# A minibinder against 7,8-dihydroneopterin aldolase

A tryptophan on a helix of the target offers its broad indole ring to the binder, at a site that also includes a loop bearing a phenylalanine and an arginine. The target is 7,8-dihydroneopterin aldolase, a folate biosynthesis enzyme, from a Gammaproteobacteria bacterium. All structures and binding outcomes here are computed, and none has been checked by experiment.

Target sequence: MDKIFLKNLEVETVIGIWEWEKRLPQKVVFDLELSTDIKVAADSDSIDDALDYKAVAKRIKAIVADHQFELIETLAETIAQTILNEFDVSWLKLKVSKPFAIRDSENVGLIIERTKQEA

Starting binder: MSLAEEARAALRVYREVMALEGKDPALLRRAIRQFAGILRRMRREGFESRQARRRLHFLLTLEDKDDLIDFMWYALNTSLQAFRRAEEEARRNQ

This is the structural model for those sequences.
């Protein structure tokens, strides 16, 4: 399976249930793998035949900017379903991380895998 | 002393606070003063000064000790990361 990846996409947003988290933006980090078939783009050498991963990154930033989430679970599911519905992507793996959000820990987050559901 | 060196020193005091589970008020006050000093320096030097201003206000107005300790863990470490990134970028461009 061919994949495109976005690594360490950082945004700042208010997220979480703790009082300090509600009052200040914190860093949230996304790592994303997206299914693609590179054969068509490789054969044509045309950007029009390639997955627009720049648009994917922009869409993620827009989701974060347009909504306020309390849980990274909800944020992750929203991102996953949005990407699967709006882009030609049949499978994705998404990691959402909150660096230093838990004392004595460098990172906490979740990893989800999702497949496009038939409408 | 660089901002990164100050942040590392502040993290050492913070870890002492955590080793005593936040039960030593004098040590906690020392950690707060060190971080406030870093945030004030960030403002003076224009290093992420809008964020530093917000963090300084929050640091000085948080009433819940556990929230304060959790916030300091987050904010000191993300500040140190930013300082290290800025130093690395400066060396590459030299």
């Amino acid at each position: 399976m061919d994949k495109i990846f976005l690594k360490n996409l950082e945004v700042e947003t208010v997220i979480g249930i703790w009082e300090w988290e509600k009052r200040l933006p914190q860093k949230v980090v996304f790592d994303l793998e997206l299914s693609t078939d590179i054969k068509v783009a490789a054969d044509s050498d045309s950007i029009d035949d390639a997955l627009d991963y720049k648009a994917v990154a922009k869409r993620i930033k827009a989701i974060v900017a347009d909504h306020q989430f309390e849980l990274i679970e909800t944020l992750a599911e929203t991102i996953a379903q949005t990407i699967l519905n709006e882009f030609d992507v049949s499978w994705l793996k998404l990691k959402v991380s909150k660096p230093f959000a838990i004392r004595d820990s460098e990172n906490v987050g979740l990893i989800i895998e999702r497949t496009k559901q038939e409408a | 002393m660089s901002l990164a060196e100050e942040a590392r020193a502040a993290l050492r005091v913070y870890r002492e606070v955590m080793a005593l589970e936040g039960k030593d008020p004098a040590l906690l006050r020392r950690a707060i003063r060190q971080f406030a000093g870093i945030l004030r320096r960030m403002r003076r030097e224009g290093f992420e000064s809008r964020q530093a201003r917000r963090r300084l206000h929050f640091l000085l107005t948080l009433e819940d000790k556990d929230d304060l300790i959790d916030f300091m863990w987050y904010a000191l470490n993300t500040s140190l990361q930013a300082f290290r990134r800025a130093e690395e970028e400066a060396r590459r461009n030299q």

That tryptophan is the target's Trp20, and the binder's fourth helix meets it with Asp70, Phe71 and Tyr74. The same helix lays Trp73 along the target's Phe100–Ser105 loop, while the third helix contributes Gln51 and Phe58. Each variant is compared with the working design, the best so far, which begins as the starting binder.

## The Trp20 face and the neighbouring strands

Asp70→Gln is expected to reduce affinity. The binder's aspartate rests on the target's Trp20 and forms a salt bridge with Arg103. Glutamine touches Trp18 and Trp20 but has no charge to offer. The binder's Asp66 and Ile69 also let go of the arginine, and new hydrogen bonds from its Asp67 to the target backbone apparently do not compensate.

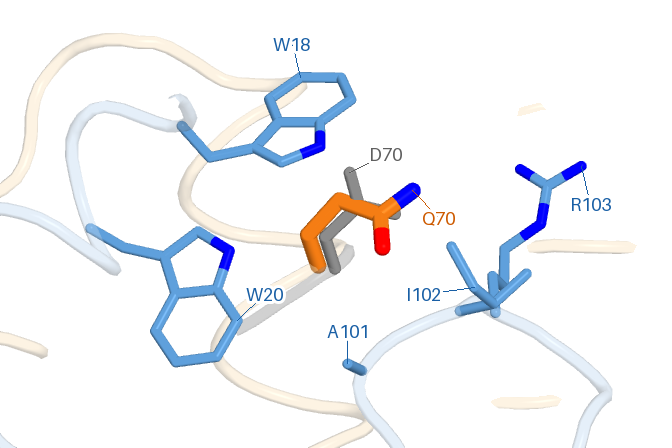
Asp70→Gln near the target's Trp18, Trp20 and Arg103, with the old side chain gray, the new one orange and target residues blue. These views use one predicted model apiece and draw its polar contacts as dashes; the text goes by what most predictions agree on, which may be fewer bonds.

With Gln51→Tyr, the modelled interaction gets weaker. The ring lies against the target's Glu12, Gln26 and Lys27 but loses glutamine's hydrogen bond to Glu12, probably a poor exchange on so polar a surface.

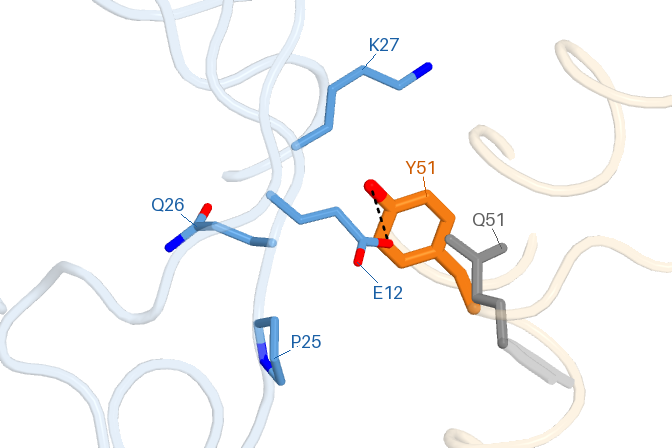
Gln51→Tyr beside the target's Glu12, Gln26 and Lys27, with the old binder overlaid on the new pose.

Phe58→Tyr + Tyr74→His + Asn77→Val ranks far worse, and no reliable complex emerges. The original residues cover much of the site: Phe58 meets the target's Trp20, Arg23 and Leu24, Tyr74 spans Trp20, Gln26 and Phe100, and Asn77 adjoins Phe100. No single replacement can be blamed.

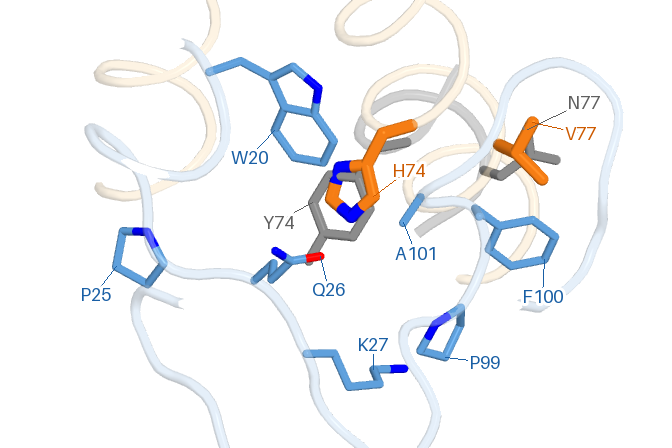
Tyr74→His + Asn77→Val with the target's Trp20, Gln26, Lys27 and Phe100.

Phe58→Trp is predicted to impair binding. The larger ring keeps the target's Arg23 and Leu24 but loses Trp20. The binder's Arg55 gains Leu24 while its distant Gln81 leaves Phe100, suggesting that the extra bulk shifts the fit.

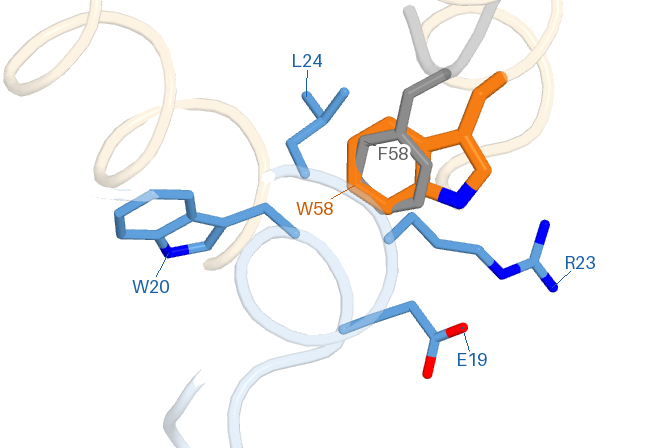
Phe58→Trp near the target's Trp20, Arg23 and Leu24, with the old binder superimposed on the new pose.

## Polar contacts around Arg103, Glu12 and Glu19

Asp66→Trp is expected to give a weaker binder. Aspartate holds the target's Arg103 through a salt bridge and a backbone hydrogen bond, whereas tryptophan only leans on it. An indole can stack against arginine, but here that seems a poor substitute.

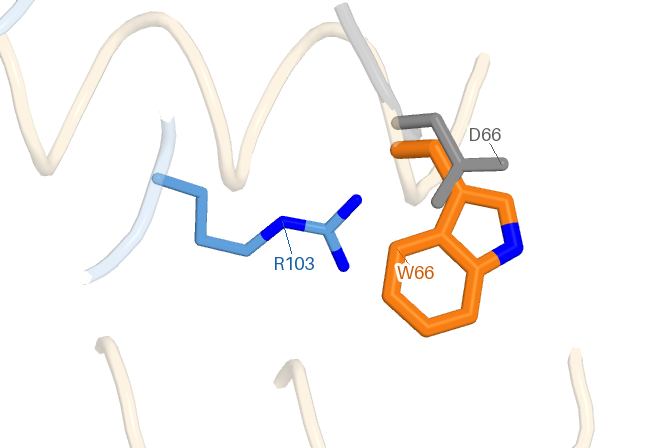
Asp66→Trp next to the target's Arg103.

Asp70→Ser leaves predicted affinity about the same. Both this position and the binder's Asp66 lose their salt bridges to the target's Arg103, but serine hydrogen-bonds to Trp20 and touches Trp18, while the binder's Asp67 engages Glu19. That bond to Trp20, which glutamine lacks, may offset the losses.

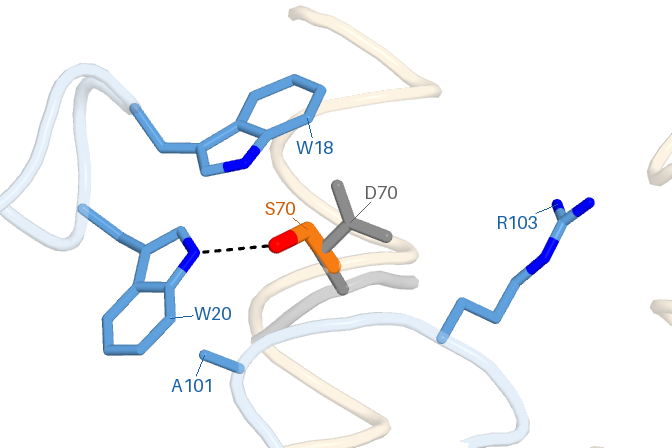
Asp70→Ser among the target's Trp18, Trp20 and Arg103.

Gln51→Arg ranks about level with the working design and is not kept. A salt bridge to the target's Glu12 replaces the hydrogen bond. Unlike tyrosine, arginine preserves a polar link, though its charge brings no evident advantage.

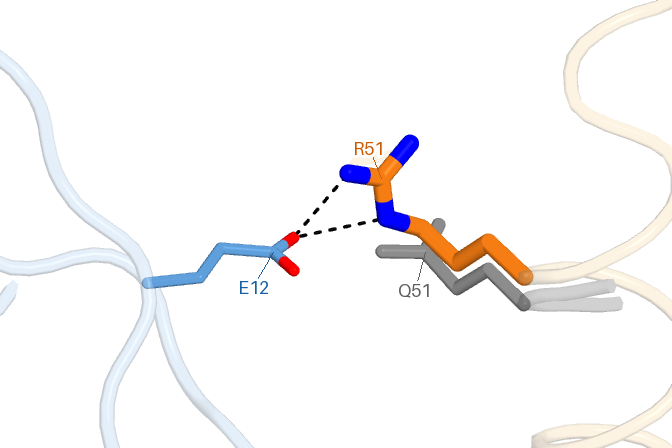
Gln51→Arg facing the target's Glu12.

The modelled interaction weakens with Asp67→His. The aspartate only grazes the target's Glu19 and Trp20, and histidine settles against Glu19. Elsewhere the binder's Met18 loses the target's Arg103 and its Gln51 loses Glu12, so the cost may lie away from the replacement itself.

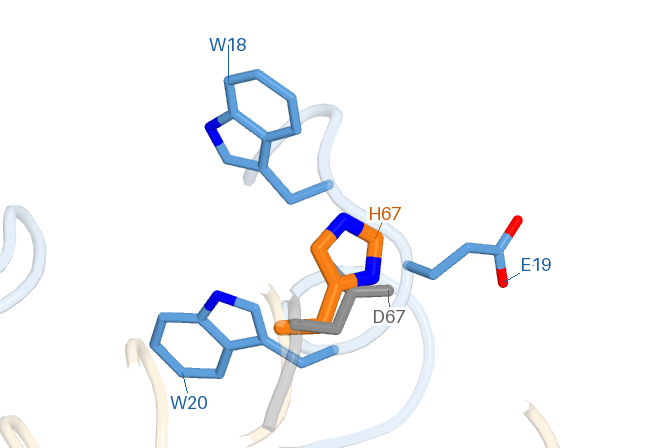
Asp67→His beside the target's Trp18, Glu19 and Trp20.

Met18→Leu + Asp67→Glu + Arg85→Leu is expected to reduce affinity. The longer glutamate reaches the target's Trp18 and hydrogen-bonds to the backbone of Glu19 and Trp20. However, the binder's Leu18 largely withdraws from the target's Arg103, its Leu85 gives up the salt bridge to Glu10, and its Asp70 leaves Trp20. Any benefit from the glutamate cannot be separated from these losses.

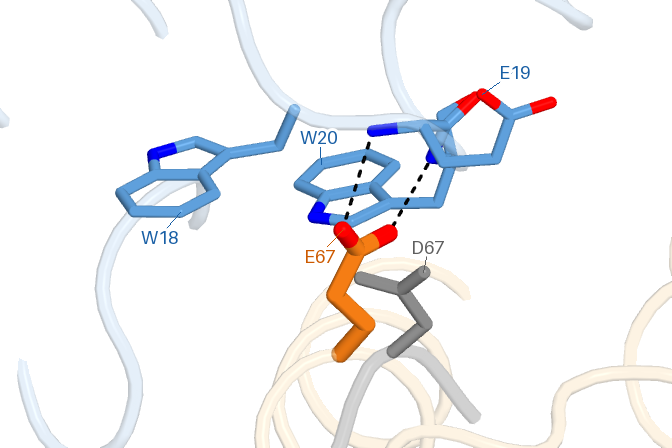
Asp67→Glu alongside the target's Trp18, Glu19 and Trp20.

## The fourth helix, from Trp20 to the Phe100 loop

Phe71→Gln ranks worse. Phenylalanine covers the target's Trp20 and Leu24, while glutamine retains only Trp20, from which the binder's Asp70 and Tyr74 slip away. New salt bridges from the binder's Arg50 and Arg54 to the target's Glu12 seem unable to make up for a loosened hydrophobic cluster.

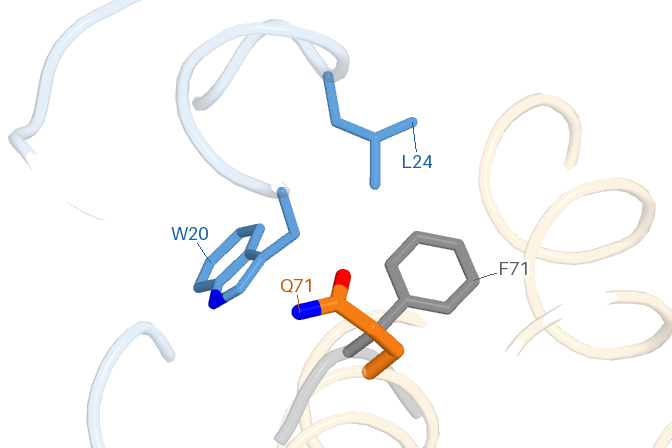
Phe71→Gln against the target's Trp20 and Leu24.

Met18→Ile + Tyr74→Ser + Asn77→Gln is predicted to impair binding severely, leaving the binder without a dependable placement. Serine is too short to reproduce tyrosine's packing and its hydrogen bond to the target's Lys27 backbone. That is a plausible cause, but the residues facing the target's Arg103 and Phe100 change too.

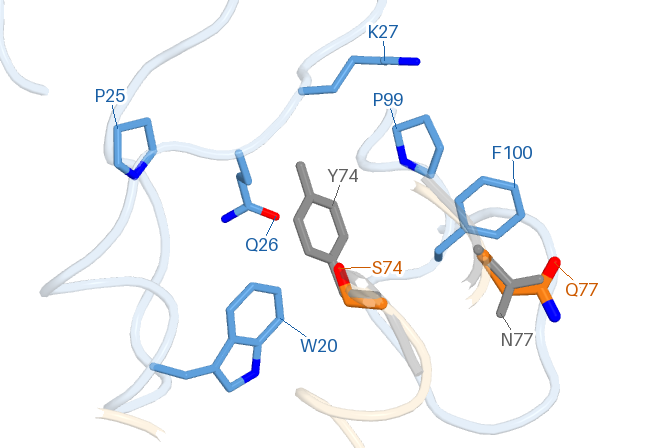
Tyr74→Ser + Asn77→Gln near the target's Trp20, Gln26, Lys27 and Phe100.

Met18→Ile + Ile69→Trp + Asp70→Ala is expected to be a weaker binder. The binder's Ile18 and Trp69 still contact the target's Arg103, and its Ala70 still touches Trp20. Neither Ala70 nor Asp66 now pairs with the arginine, and unlike the serine variant, position 70 supplies no hydrogen bond in return, which may explain the decline.

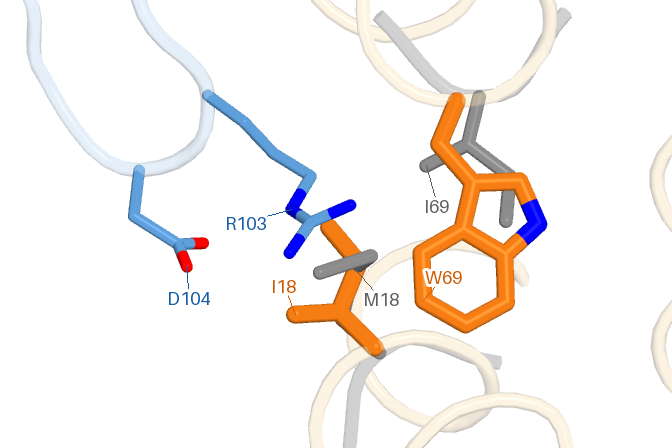
Met18→Ile + Ile69→Trp by the target's Arg103 and Asp104.

Trp73→Arg makes the modelled interaction much weaker, with no credible docking. The indole lies across the target's Phe100, Arg103, Asp104 and Ser105, and the residue hydrogen-bonds to the backbone of Ile102 and Ser105. Arginine probably cannot match that flat surface, and it brings positive charge close to Arg103.

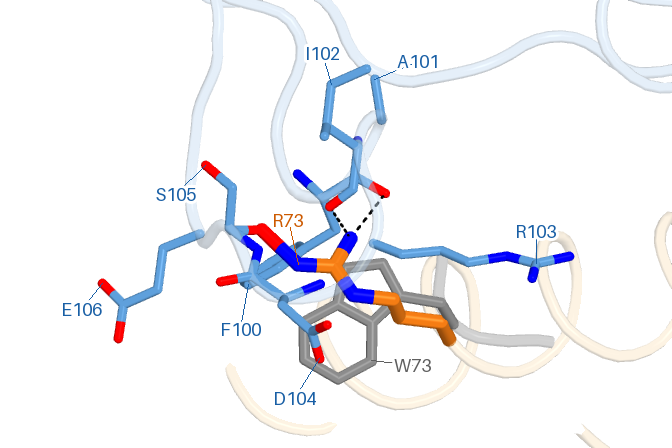
Trp73→Arg along the target's loop from Phe100 to Glu106.

Asp70→Ile also ranks far worse and yields no trustworthy pose. Losing the salt bridge to the target's Arg103 cannot be the whole reason, since serine loses it too. A branched, nonpolar side chain may fit badly between that arginine and Trp20.

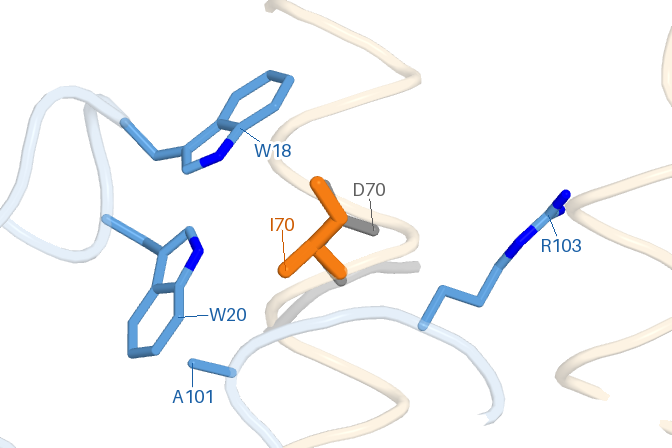
Asp70→Ile with the target's Trp18, Trp20 and Arg103.

Asp70→Asn + Gln81→Met + Arg85→Gln is expected to lower affinity. Asparagine scarcely reaches the target's Trp20 or Arg103, methionine keeps Phe100 but drops the hydrogen bond to Lys27, and glutamine forfeits the salt bridge to Glu10. With polar links lost at both ends of the interface, the individual costs are unclear.

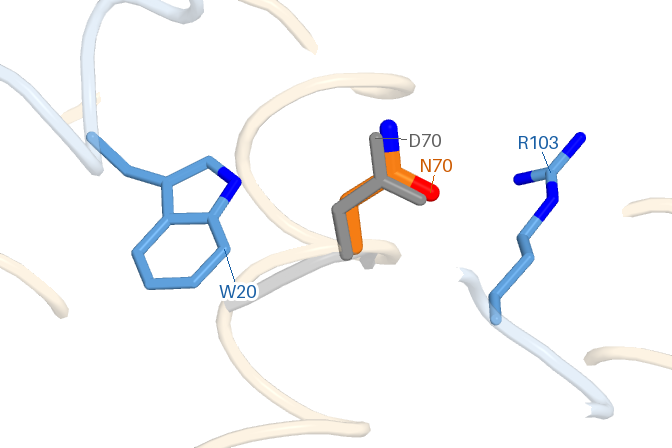
Asp70→Asn near the target's Trp20 and Arg103.

## The Arg23–Leu24 patch and the binder's periphery

Leu62→Phe is predicted to impair binding. This binder loop residue goes from brushing the target's Arg23 to resting on Trp20, and its neighbour Thr61 gains a hydrogen bond to Arg23. Yet the binder's Met18 and Gln81 lose the target's Arg103 and Phe100, as though the ring tilts the binder away from that loop.

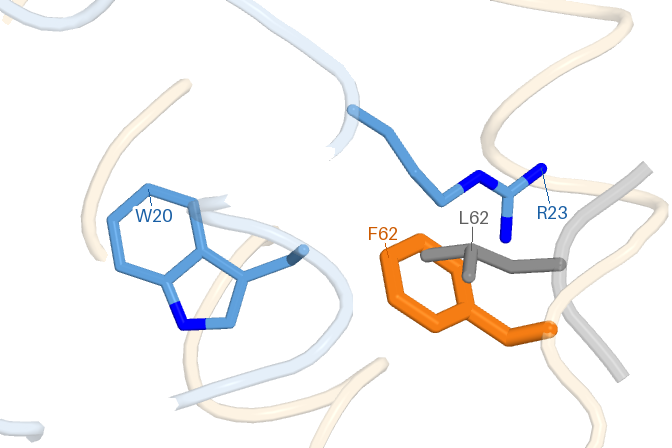
Leu62→Phe beside the target's Trp20 and Arg23.

Phe58→Val is expected to enhance affinity and becomes the working design. Valine keeps the target's Arg23 and Leu24 and gives up Trp20. The binder's Leu62 now meets Trp20 and Glu19, and its Thr61 hydrogen-bonds to Arg23. The smaller side chain may let this segment settle closer, consistent with tryptophan's poorer showing. The gain comes despite the binder's Gln51 and Gln81 losing their hydrogen bonds to the target's Glu12 and Lys27.

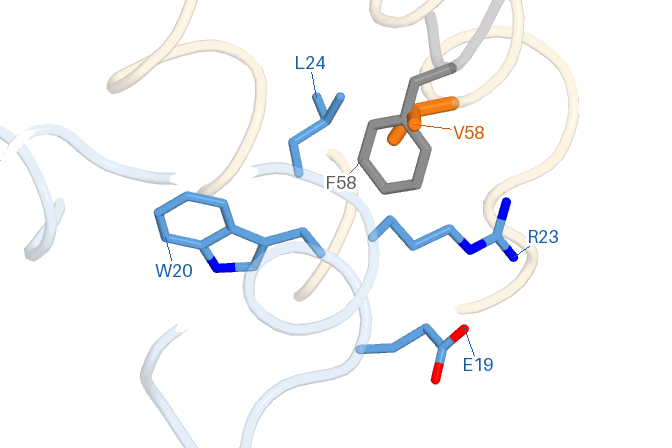
Phe58→Val near the target's Glu19, Trp20, Arg23 and Leu24.

Added to Val58, Ala4→Pro + Tyr14→Leu + Glu63→Thr is predicted to improve binding and is carried forward. None of the new residues steadily touches the target, the old Tyr14 only skims the target's Arg103, and the binder's Leu62 loses Glu19. The contacts do not explain this gain, and no replacement can be credited alone.

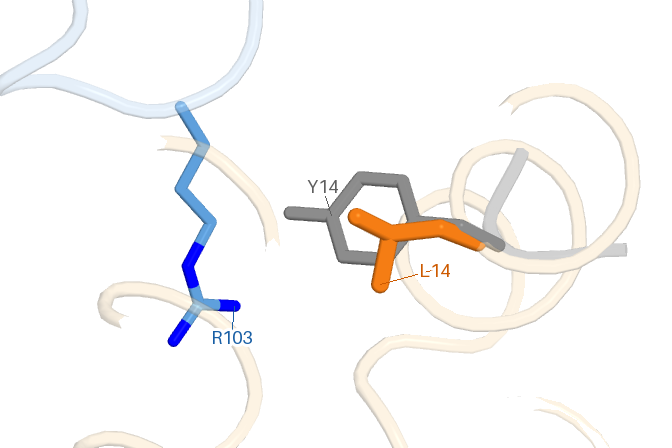
Tyr14→Leu with the target's Arg103.

## The complete interface

The best design carries Ala4→Pro + Tyr14→Leu + Phe58→Val + Glu63→Thr. It ranks far better than the starting binder, and its interface is predicted with confidence.

Final binder: MSLPEEARAALRVLREVMALEGKDPALLRRAIRQFAGILRRMRREGFESRQARRRLHVLLTLTDKDDLIDFMWYALNTSLQAFRRAEEEARRNQ

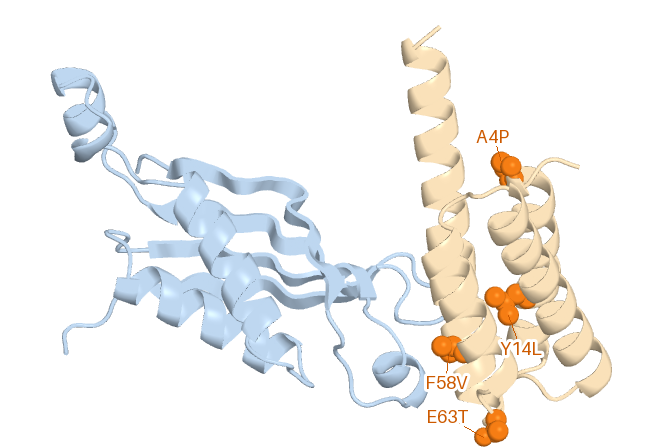
The final complex, with the target pale blue, the binder pale orange and side chains that differ from the start as orange spheres.

The predictions favor an aromatic core on the binder's fourth helix: Trp73 along the target's Phe100–Ser105 loop, Phe71 against Trp20, and Tyr74 spanning Trp20 and Phe100. The case for Tyr74 is less direct, because it only changes alongside other residues. Against the target's Arg23 and Leu24, they favor a compact hydrophobic side chain at binder position 58, with Thr61 and Leu62 close by.

Around the target's Arg103, they favor aspartates at binder positions 66 and 70, with Met18 and Ile69 packed alongside, although serine is tolerated at 70. At the edges, position 51 accepts glutamine or arginine, and Arg85 keeps a salt bridge to the target's Glu10 whose separate value is untested.

The replacements to avoid, on these predictions, are polar substitutes for the core aromatics, isoleucine or glutamine at 70, and new or larger rings at 51, 58, 62, 66 or 67, even where they add local contact.